Designing an antibody Fv against a DUF3081 family protein

The target, a DUF3081 family protein: MDNKLTIKEFLRVFDCVRSSGKLLDNRYVLDEISAWHDYDGYTCWLGYKDVTVTLMFHGSLKIEFDKSSNYSDFTNQCLAMITANHSVKES

The starting Fv, its heavy and light chains each numbered sequentially: VH: EVQLVESGAEVKKPGASVKVSCKASGYTVGDYELTWVRQAPGQGLEWMGWILSKRGLINYAQRLQGRVTMTTDTSTSTAYMELRSLRSDDTAVYYCARSPTLIEFIRPDTFFPWGQGTLVTVSS VL: DIQMTQSPSSLSASVGDRVTITCRASQSDNSIYNWYQQKPGKAPKLLISAAFFLQSGVPSRFSGSGSGTDFTLTISSLQPDDFATYYCQQDYNGTLTFGQGTKLEIK

Computed backbone of the complex, before any changes:
Amino acid sequence: MDNKLTIKEFLRVFDCVRSSGKLLDNRYVLDEISAWHDYDGYTCWLGYKDVTVTLMFHGSLKIEFDKSSNYSDFTNQCLAMITANHSVKES
Amino acid sequence: EVQLVESGAEVKKPGASVKVSCKASGYTVGDYELTWVRQAPGQGLEWMGWILSKRGLINYAQRLQGRVTMTTDTSTSTAYMELRSLRSDDTAVYYCARSPTLIEFIRPDTFFPWGQGTLVTVSS
Amino acid sequence: DIQMTQSPSSLSASVGDRVTITCRASQSDNSIYNWYQQKPGKAPKLLISAAFFLQSGVPSRFSGSGSGTDFTLTISSLQPDDFATYYCQQDYNGTLTFGQGTKLEIK
Repeated sequence: MDNKLTIKEFLRVFDCVRSSGKLLDNRYVLDEISAWHDYDGYTCWLGYKDVTVTLMFHGSLKIEFDKSSNYSDFTNQCLAMITANHSVKES
Repeated sequence: EVQLVESGAEVKKPGASVKVSCKASGYTVGDYELTWVRQAPGQGLEWMGWILSKRGLINYAQRLQGRVTMTTDTSTSTAYMELRSLRSDDTAVYYCARSPTLIEFIRPDTFFPWGQGTLVTVSS
Repeated sequence: DIQMTQSPSSLSASVGDRVTITCRASQSDNSIYNWYQQKPGKAPKLLISAAFFLQSGVPSRFSGSGSGTDFTLTISSLQPDDFATYYCQQDYNGTLTFGQGTKLEIK
């Protein structure tokens, strides 16, 4: 049974990590969640321990992990991050 | 400044084909996804398809599959949409639009232009 | 496969009113939802991307919310420039579907 991260949740977490995270080796990191994209912005990733979630443009999420406990931790942290940063402002 | 300029209005007979051009300035048309949308008079928006030439990706609306071809010419920075076997219910304004990337989707920092629209009238 | 139903199909409102337009998808799979504004004789304009992100140059009185199958566009205090037709749009694995539109008119 997967607790599926939705594309909307992915994008909101991605935005939070890029907005508030620190840039390390071409990846933004916030609360152990990393966010990066390819050279043209049509593929985006979120990373957390052994969890990698890939969003392709127009596509579905591809979720990869070895330990399901890491994926559960990841999804809980993602939801907490979105809730804590609900009042995202336009620039 | 990024702009999309479409070709002029067309009057066609049923059974003919139309090829609408969409010239991009301020960027190279094949580097970003381009979406085609049409709107019949007094009606809503209908998605026709999109093309992302840089990645070799195209997707057409199912109801138009087999009748539509979308291409780009990077040397002239022009996209084309060809619709074949025209019918009277293909009468519409045809728009091209530059679609945002995923990054631009979240925090857009540029303008996403639409063409001015091309009226194609199909009548006997 | 996925159908987008907007309501209302038309709406009359006064300047200063709070306006809410809703969009329902027949299935809430992993999809991207956008909102567009279109004025007569003009091309559509993207207002809200991914049901949440306000586009550059769009006034802050516009907002998007919702989850699952139900999404809303809200105009907190209607201005004269806001009288237009509004479309929701779903992107499901690269297949795009527009709602039928909501025409917002001056009372």

Every structure and binding outcome here is a computed prediction, not a measurement.

Trial 1. We begin with heavy p.Asp31Tyr/p.Tyr32Arg/p.Trp50Leu/p.Thr101Asn. Asp31 and Tyr32 graze target Tyr42, Trp50 rests against target His58, and Thr101, in CDR-H3, lies against target Gly41 and Tyr42. The predicted effect on binding is favorable, and this becomes the baseline. Asn101 adds a hydrogen bond to the target's Asp40 backbone, a plausible contributor, while heavy Phe105 now reaches target Leu11 and Phe57.

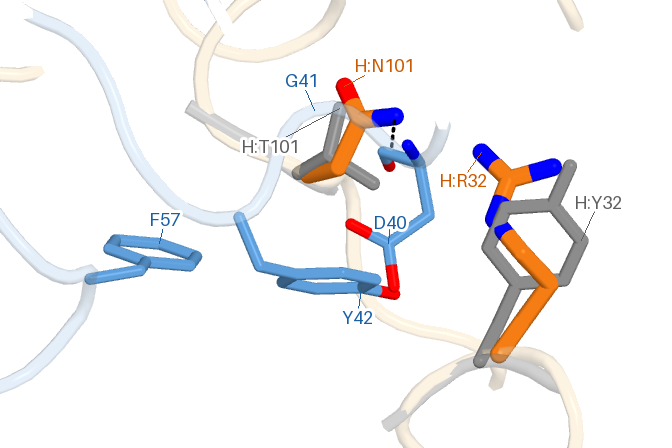
Heavy p.Thr101Asn/p.Tyr32Arg near target Asp40, Gly41 and Tyr42, with old side chains gray, new ones orange and target residues blue. Here and below, any dashes link polar atoms that lie close in one sampled model; the text goes by what most predictions agree on, which may be fewer bonds.

Trial 2. Next come heavy p.Leu102Asn/p.Phe105Gly and light p.Ser31Thr/p.Gly94Phe. Leu102, in CDR-H3, nestles among target Tyr42, Thr43, Cys44, Leu55 and Phe57, with Phe105 against target Leu11 and Phe57. Ser31 skims target Ile7, and Gly94 bonds backbone to backbone with target His58. Against the baseline, this variant is predicted to bind far more weakly. Asn102 finds backbone hydrogen bonds but sheds most of its packing, Gly105 loses contact, and Phe94 trades its bond for packing. Polar bonds probably cannot replace the lost hydrophobic contact.

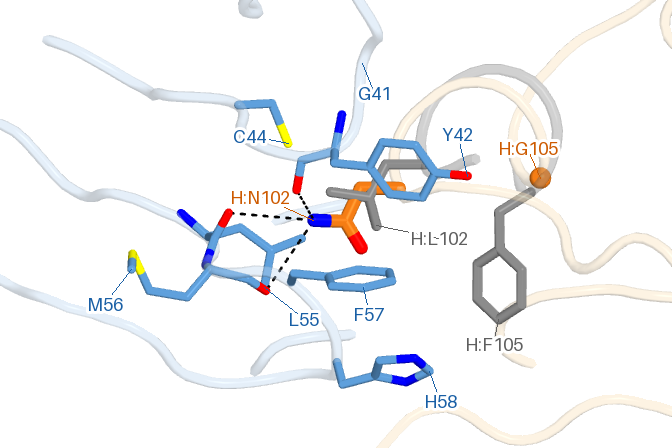
Heavy p.Leu102Asn/p.Phe105Gly near target Tyr42, Leu55 and Phe57.

Trial 3. We try heavy p.Leu52Arg and light p.Asp91Ser/p.Asn93Trp/p.Leu96Lys. Leu52 leans on target Tyr42. In CDR-L3, Asp91 hydrogen-bonds to target His58, which Asn93 and Leu96 only brush. The modelled grip is far less firm than the baseline's. Arg52 gains a salt bridge to target Asp40 and Trp93 meets target Ser60, but Ser91 lets go, and heavy Glu33 and Leu50 stop packing against target His58. Loosening that histidine may be the cost.

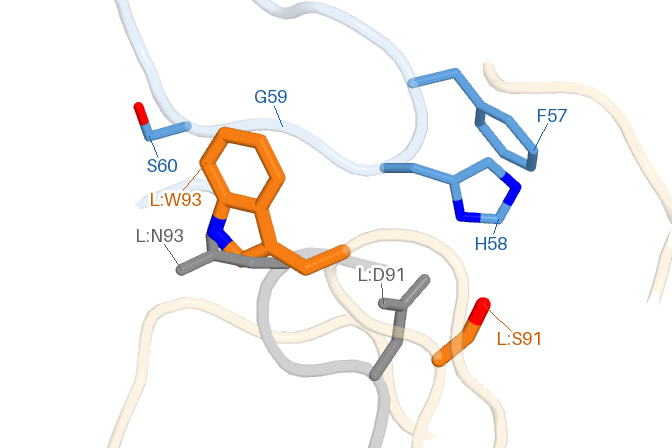
Light p.Asn93Trp/p.Asp91Ser near target His58 and Ser60.

Trial 4. Here we make heavy p.Leu102Trp/p.Arg107Gly and light p.Asp91Ala/p.Leu96Tyr. Leu102 fills its hydrophobic pocket, Arg107 forms a salt bridge with target Asp15, and the light residues flank target His58. The computed effect on binding is unfavorable. Trp102 reaches further, to target Leu11 and Gly59, and Tyr96 meets His58, but Gly107, Ala91 and heavy Phe105 lose contact. The bulky ring may displace its neighbors.

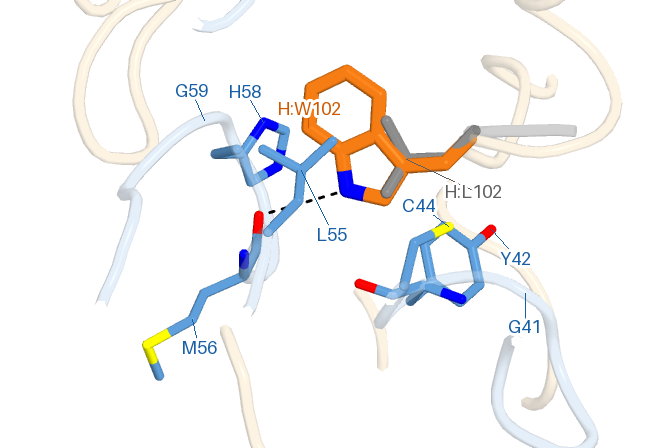
Heavy p.Leu102Trp near target Tyr42, Leu55 and His58.

Trial 5. Now take heavy p.Leu50Gly/p.Phe105Leu/p.Arg107Lys and light p.Ala50Ser. Leu50 touches target His58, and Phe105 touches target Leu11 and Phe57. Arg107 pairs with target Asp15 but sits near the like charge of target Lys89. Ala50 grazes target Lys8 and Leu11. The variant is predicted to bind about as well as the baseline, which we keep. Gly50 and Lys107 lose contact and Leu105 keeps little, so the old contacts seem dispensable.

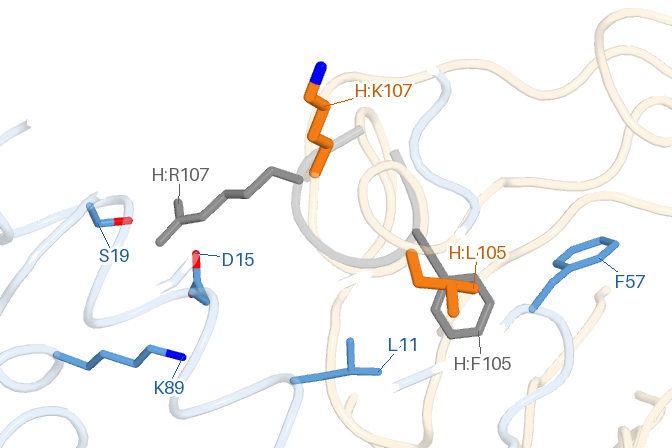
Heavy p.Arg107Lys/p.Phe105Leu near target Leu11, Asp15 and Lys89.

Trial 6. Consider heavy p.Tyr31Gly/p.Leu102Ser. Tyr31, in CDR-H1, skims target Tyr42, and Leu102 reaches across to target Leu55 and Phe57. The predicted hold is less firm than the baseline's. Gly31 still skims Tyr42, while Ser102 keeps its backbone bond to target Gly41 but, within the pocket, retreats to Tyr42. An underfilled pocket is the likely problem.

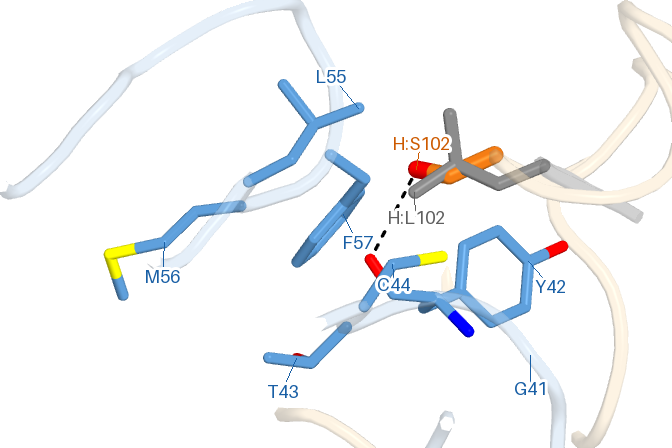
Heavy p.Leu102Ser near target Gly41, Tyr42, Leu55 and Phe57.

Trial 7. We combine heavy p.Tyr31Asn/p.Arg55Lys/p.Arg107Ala with light p.Phe53Ile. Tyr31 grazes target Tyr42, Arg55 pairs with target Asp38 and Asp40, and Arg107 with target Asp15. Phe53, in CDR-L2, covers the target helix at Leu11, Arg12 and Asp15. The expected effect on binding is unfavorable. Lys55 keeps the salt bridges but drops a hydrogen bond to target Thr43, and Ala107 and Ile53 leave Asp15. Losing the broad aromatic face on that helix may matter.

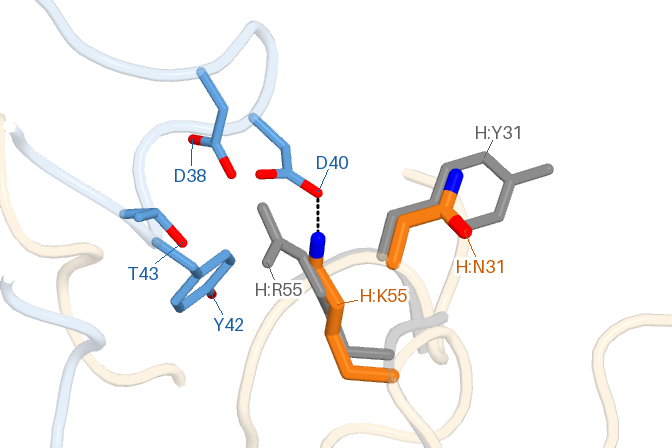
Heavy p.Arg55Lys/p.Tyr31Asn near target Asp38, Asp40 and Tyr42.

Trial 8. The changes are heavy p.Leu102Thr and light p.Ser31Phe/p.Asn93His/p.Gly94Tyr. Leu102 occupies the pocket, Ser31 brushes target Ile7, and Asn93 and Gly94 border target His58. This variant is modelled as a weaker binder than the baseline. His93 and Tyr94 both bond to the His58 backbone, but Phe31 finds nothing and Thr102's packing shrinks to target Cys44. The gains at the rim apparently cannot repay that loss.

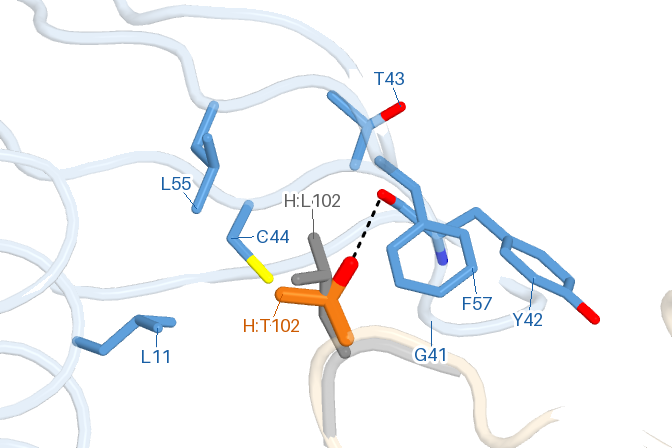
Heavy p.Leu102Thr near target Cys44, Leu55 and Phe57.

Trial 9. We turn to CDR-H1 with heavy p.Tyr31Ser/p.Glu33Thr. Tyr31 skims target Tyr42, while Glu33 touches and hydrogen-bonds to both target Tyr42 and His58. The computed grip is looser than the baseline's. Thr33 still bonds to both, though light Gly94 loses its backbone bond to His58. The contacts offer no clear explanation.

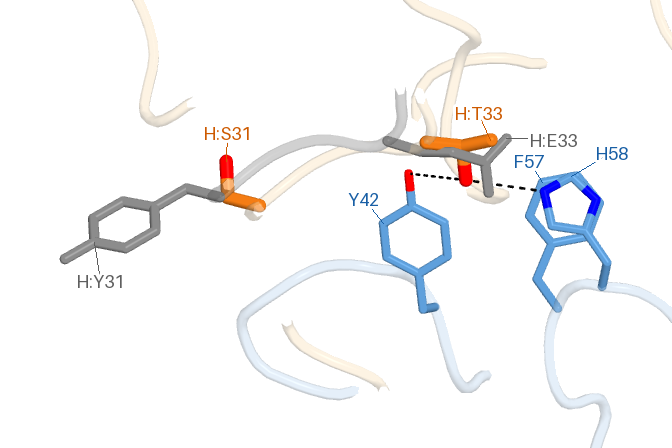
Heavy p.Glu33Thr/p.Tyr31Ser near target Tyr42 and His58.

Trial 10. In CDR-H3 we make heavy p.Phe105Leu/p.Arg107Asp. Phe105 touches target Leu11 and Phe57, and Arg107 pairs with target Asp15, close to target Lys89. The predicted effect on binding is favorable, giving a new baseline. Leu105 keeps Phe57, and Asp107 merely grazes target Arg18. An acid may suit these basic neighbors better, but the contacts show no gain that accounts for the result.

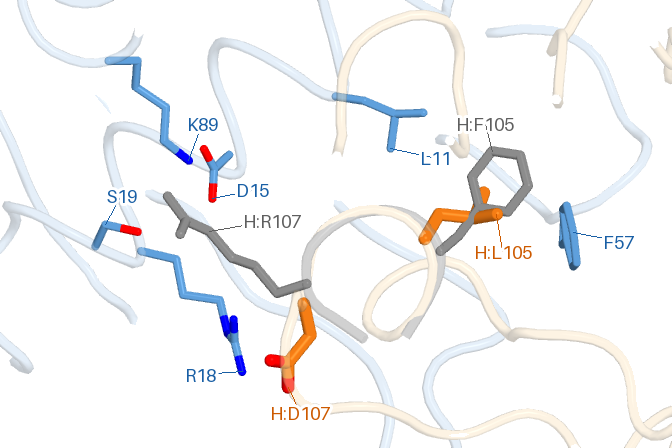
Heavy p.Arg107Asp/p.Phe105Leu near target Asp15, Arg18, Phe57 and Lys89.

Trial 11. Next are heavy p.Leu50Tyr/p.Arg55Lys/p.Leu102Val and light p.Gly94Ser. Leu50 and Gly94 contact target His58, Arg55 pairs with target Asp38 and Asp40, and Leu102 sits in the pocket. Set against the baseline, the variant is a weaker binder by prediction. The His58 contacts and salt bridges survive, but Val102 no longer reaches target Thr43 or Leu55. Valine may simply be too short.

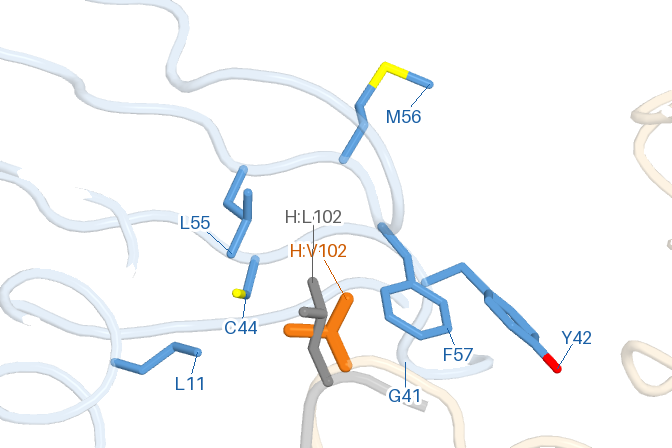
Heavy p.Leu102Val near target Cys44, Leu55 and Phe57.

Trial 12. We try heavy p.Arg55Asn/p.Leu102Val/p.Leu105Val and light p.Ala51Glu. Arg55 holds target Asp38 and Asp40, both leucines touch target Phe57, and Ala51 grazes target Lys8. The modelled hold is less firm than the baseline's. Glu51 gains a salt bridge to Lys8 and both valines retain Phe57, but Asn55 nearly disengages. That loss, or a looser fit at heavy 102, could be responsible.

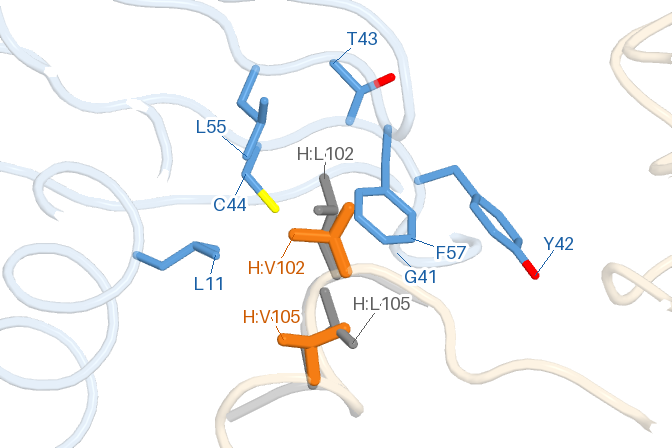
Heavy p.Leu102Val/p.Leu105Val near target Leu55 and Phe57.

Trial 13. Now come heavy p.Leu102His/p.Ile106Thr and light p.Asp91Gly/p.Gly94Ala. Leu102 fills the pocket, Ile106 lies along target Leu11, Phe14 and Asp15, and the light residues bond to target His58. The computed effect on binding is strongly unfavorable. His102 loses target Cys44, Thr106 loses Phe14, and light Gly91 and heavy Glu33 release His58. Polar groups in hydrophobic sites and an unsupported histidine probably add up.

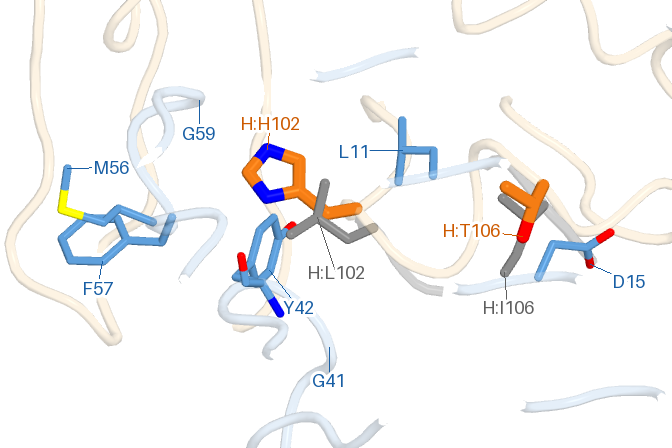
Heavy p.Leu102His/p.Ile106Thr near target Leu11, Asp15, Tyr42 and Phe57.

Trial 14. Consider heavy p.Asn101Val/p.Ile103Glu. Asn101 bonds to the target's Asp40 backbone, and Ile103 rests against target Phe14 and His37. This variant is predicted to be a far weaker binder than the baseline. Val101 cannot make the side-chain bond, and Glu103 loses Phe14. A charge likely sits poorly on this aromatic patch, though we cannot separate the two changes.

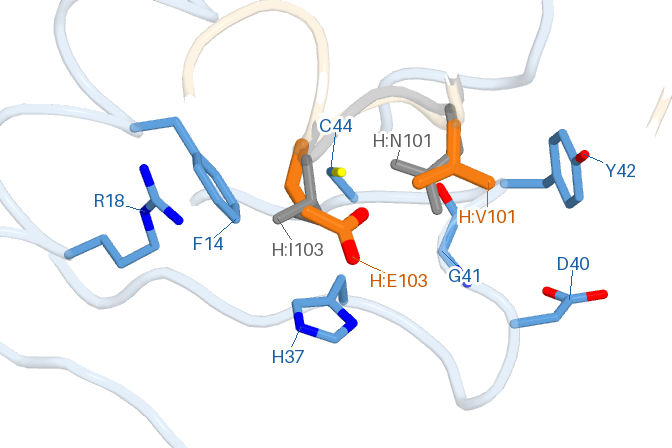
Heavy p.Ile103Glu/p.Asn101Val near target Phe14, His37 and Asp40.

Trial 15. We pair heavy p.Leu102Met with light p.Asn30Leu/p.Asp91Tyr/p.Asn93Gln. Leu102 is in the pocket, Asn30 touches target Ile7, Asp91 bonds to target His58, and Asn93 skims it. The expected grip is much looser than the baseline's. Met102 misses target Cys44 and Phe57, and Leu30 makes only glancing contact. Gln93 gains a backbone bond to His58, but Tyr91 and heavy Glu33 no longer hydrogen-bond to it. Extra packing seems a poor substitute for those acidic partners.

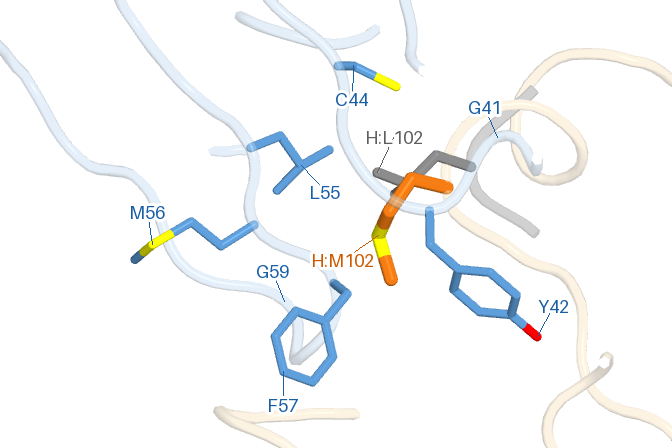
Heavy p.Leu102Met near target Tyr42, Leu55 and Gly59.

Trial 16. The changes are heavy p.Asn101Arg and light p.Ser31Gln. Asn101 bonds to the target's Asp40 backbone, and Ser31 brushes target Ile7. The predicted effect on binding is strongly unfavorable. Arg101 keeps asparagine's contacts, while Gln31 has no steady partner. Heavy Leu105 and light Ile32 slip off target Phe57, and light Gly94 loses its bond to target His58. The interface may have shifted, but the local contacts do not explain so large a drop.

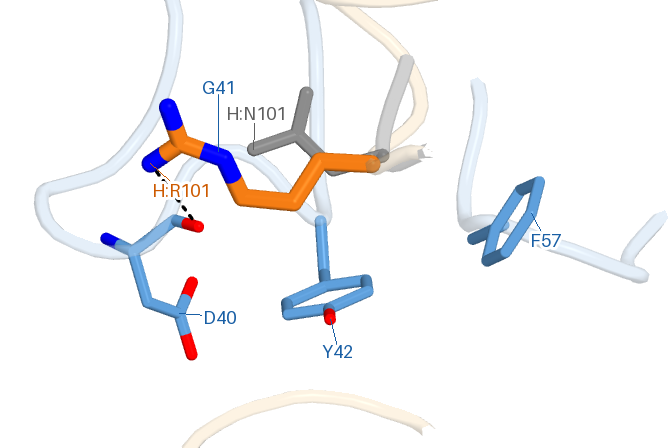
Heavy p.Asn101Arg near target Asp40, Gly41 and Tyr42.

Trial 17. We make heavy p.Leu50Trp/p.Arg55Phe/p.Phe112Val and light p.Asp29Ser. In CDR-H2, Leu50 touches target His58 and Arg55 pairs with target Asp38 and Asp40; Phe112 and Asp29 have no steady target contact. The variant is modelled as a stronger binder than the baseline and replaces it. The restored Trp50 meets target Phe57 and hydrogen-bonds to His58, Phe55 lies against target Tyr42, and heavy Lys54 takes over the Asp40 salt bridge. Aromatic contact plausibly helps, though no change is isolated.

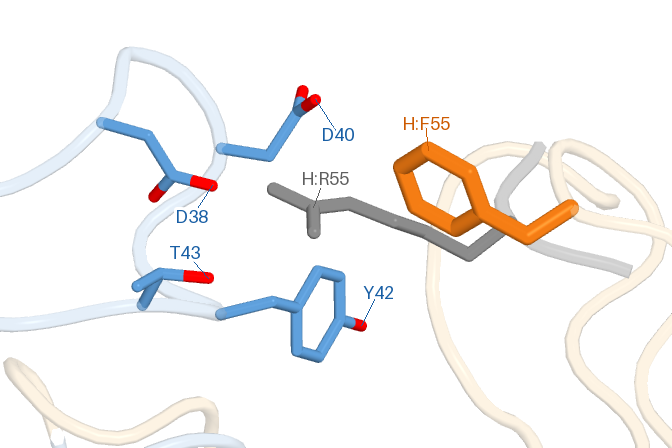
Heavy p.Arg55Phe near target Asp38, Asp40 and Tyr42.

Trial 18. Here are heavy p.Arg32Val/p.Leu102Ile and light p.Phe53Ile/p.Asp91Trp. Arg32 bonds to target Tyr42, Leu102 fills the pocket, Phe53 covers the target helix, and Asp91 bonds to target His58. The computed grip is far less firm than the baseline's. Val32 and Trp91 lose those bonds, Ile53 leaves the helix, and Ile102 gives up target Thr43 and Met56. These losses probably compound.

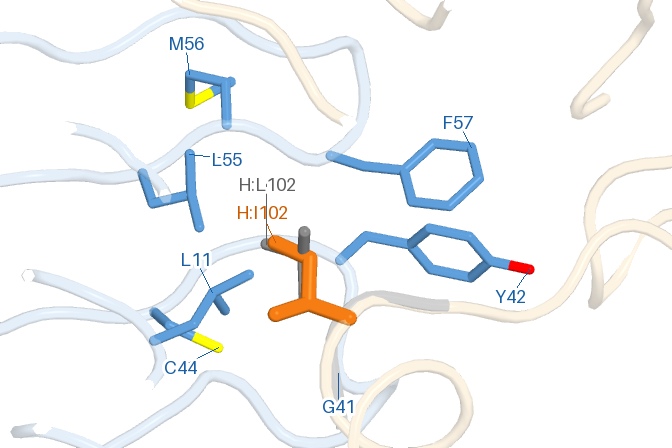
Heavy p.Leu102Ile near target Tyr42, Leu55 and Met56.

The best design is the one from trial 17, which also carries changes from trials 1 and 10. It is predicted to bind far better than the start, with a confidently modelled interface.

Its sequence is: VH: EVQLVESGAEVKKPGASVKVSCKASGYTVGYRELTWVRQAPGQGLEWMGWILSKFGLINYAQRLQGRVTMTTDTSTSTAYMELRSLRSDDTAVYYCARSPNLIELIDPDTFVPWGQGTLVTVSS VL: DIQMTQSPSSLSASVGDRVTITCRASQSSNSIYNWYQQKPGKAPKLLISAAFFLQSGVPSRFSGSGSGTDFTLTISSLQPDDFATYYCQQDYNGTLTFGQGTKLEIK

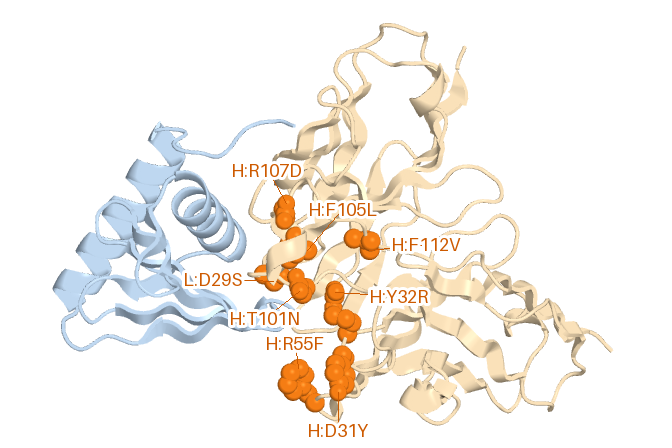
The whole final complex, with the target pale blue, the binder pale orange and side chains that differ from the start as orange spheres.

So what does this target want? Since changes always come in groups, each preference is an inference. The predictions favor leucine at heavy 102, bonded to the target's Gly41 backbone and filling the pocket lined by Tyr42, Cys44, Leu55 and Phe57. Beside it, they favor asparagine at heavy 101 for the target's Asp40 backbone, and isoleucines at heavy 103 and 106 against target Phe14.

Around target His58, they favor acidic partners at heavy 33 and light 91, with tryptophan at heavy 50. Target Tyr42 suits phenylalanine at heavy 55 and a hydrogen bond from heavy Arg32, while the target helix suits an aromatic ring at light 53. The salt bridges from heavy 55 and 107 appear expendable.

The predictions argue against reshaping heavy 102, even conservatively, putting polar groups on the hydrophobic patches, or giving up the hydrogen bonds to target His58 for extra contacts at the rim.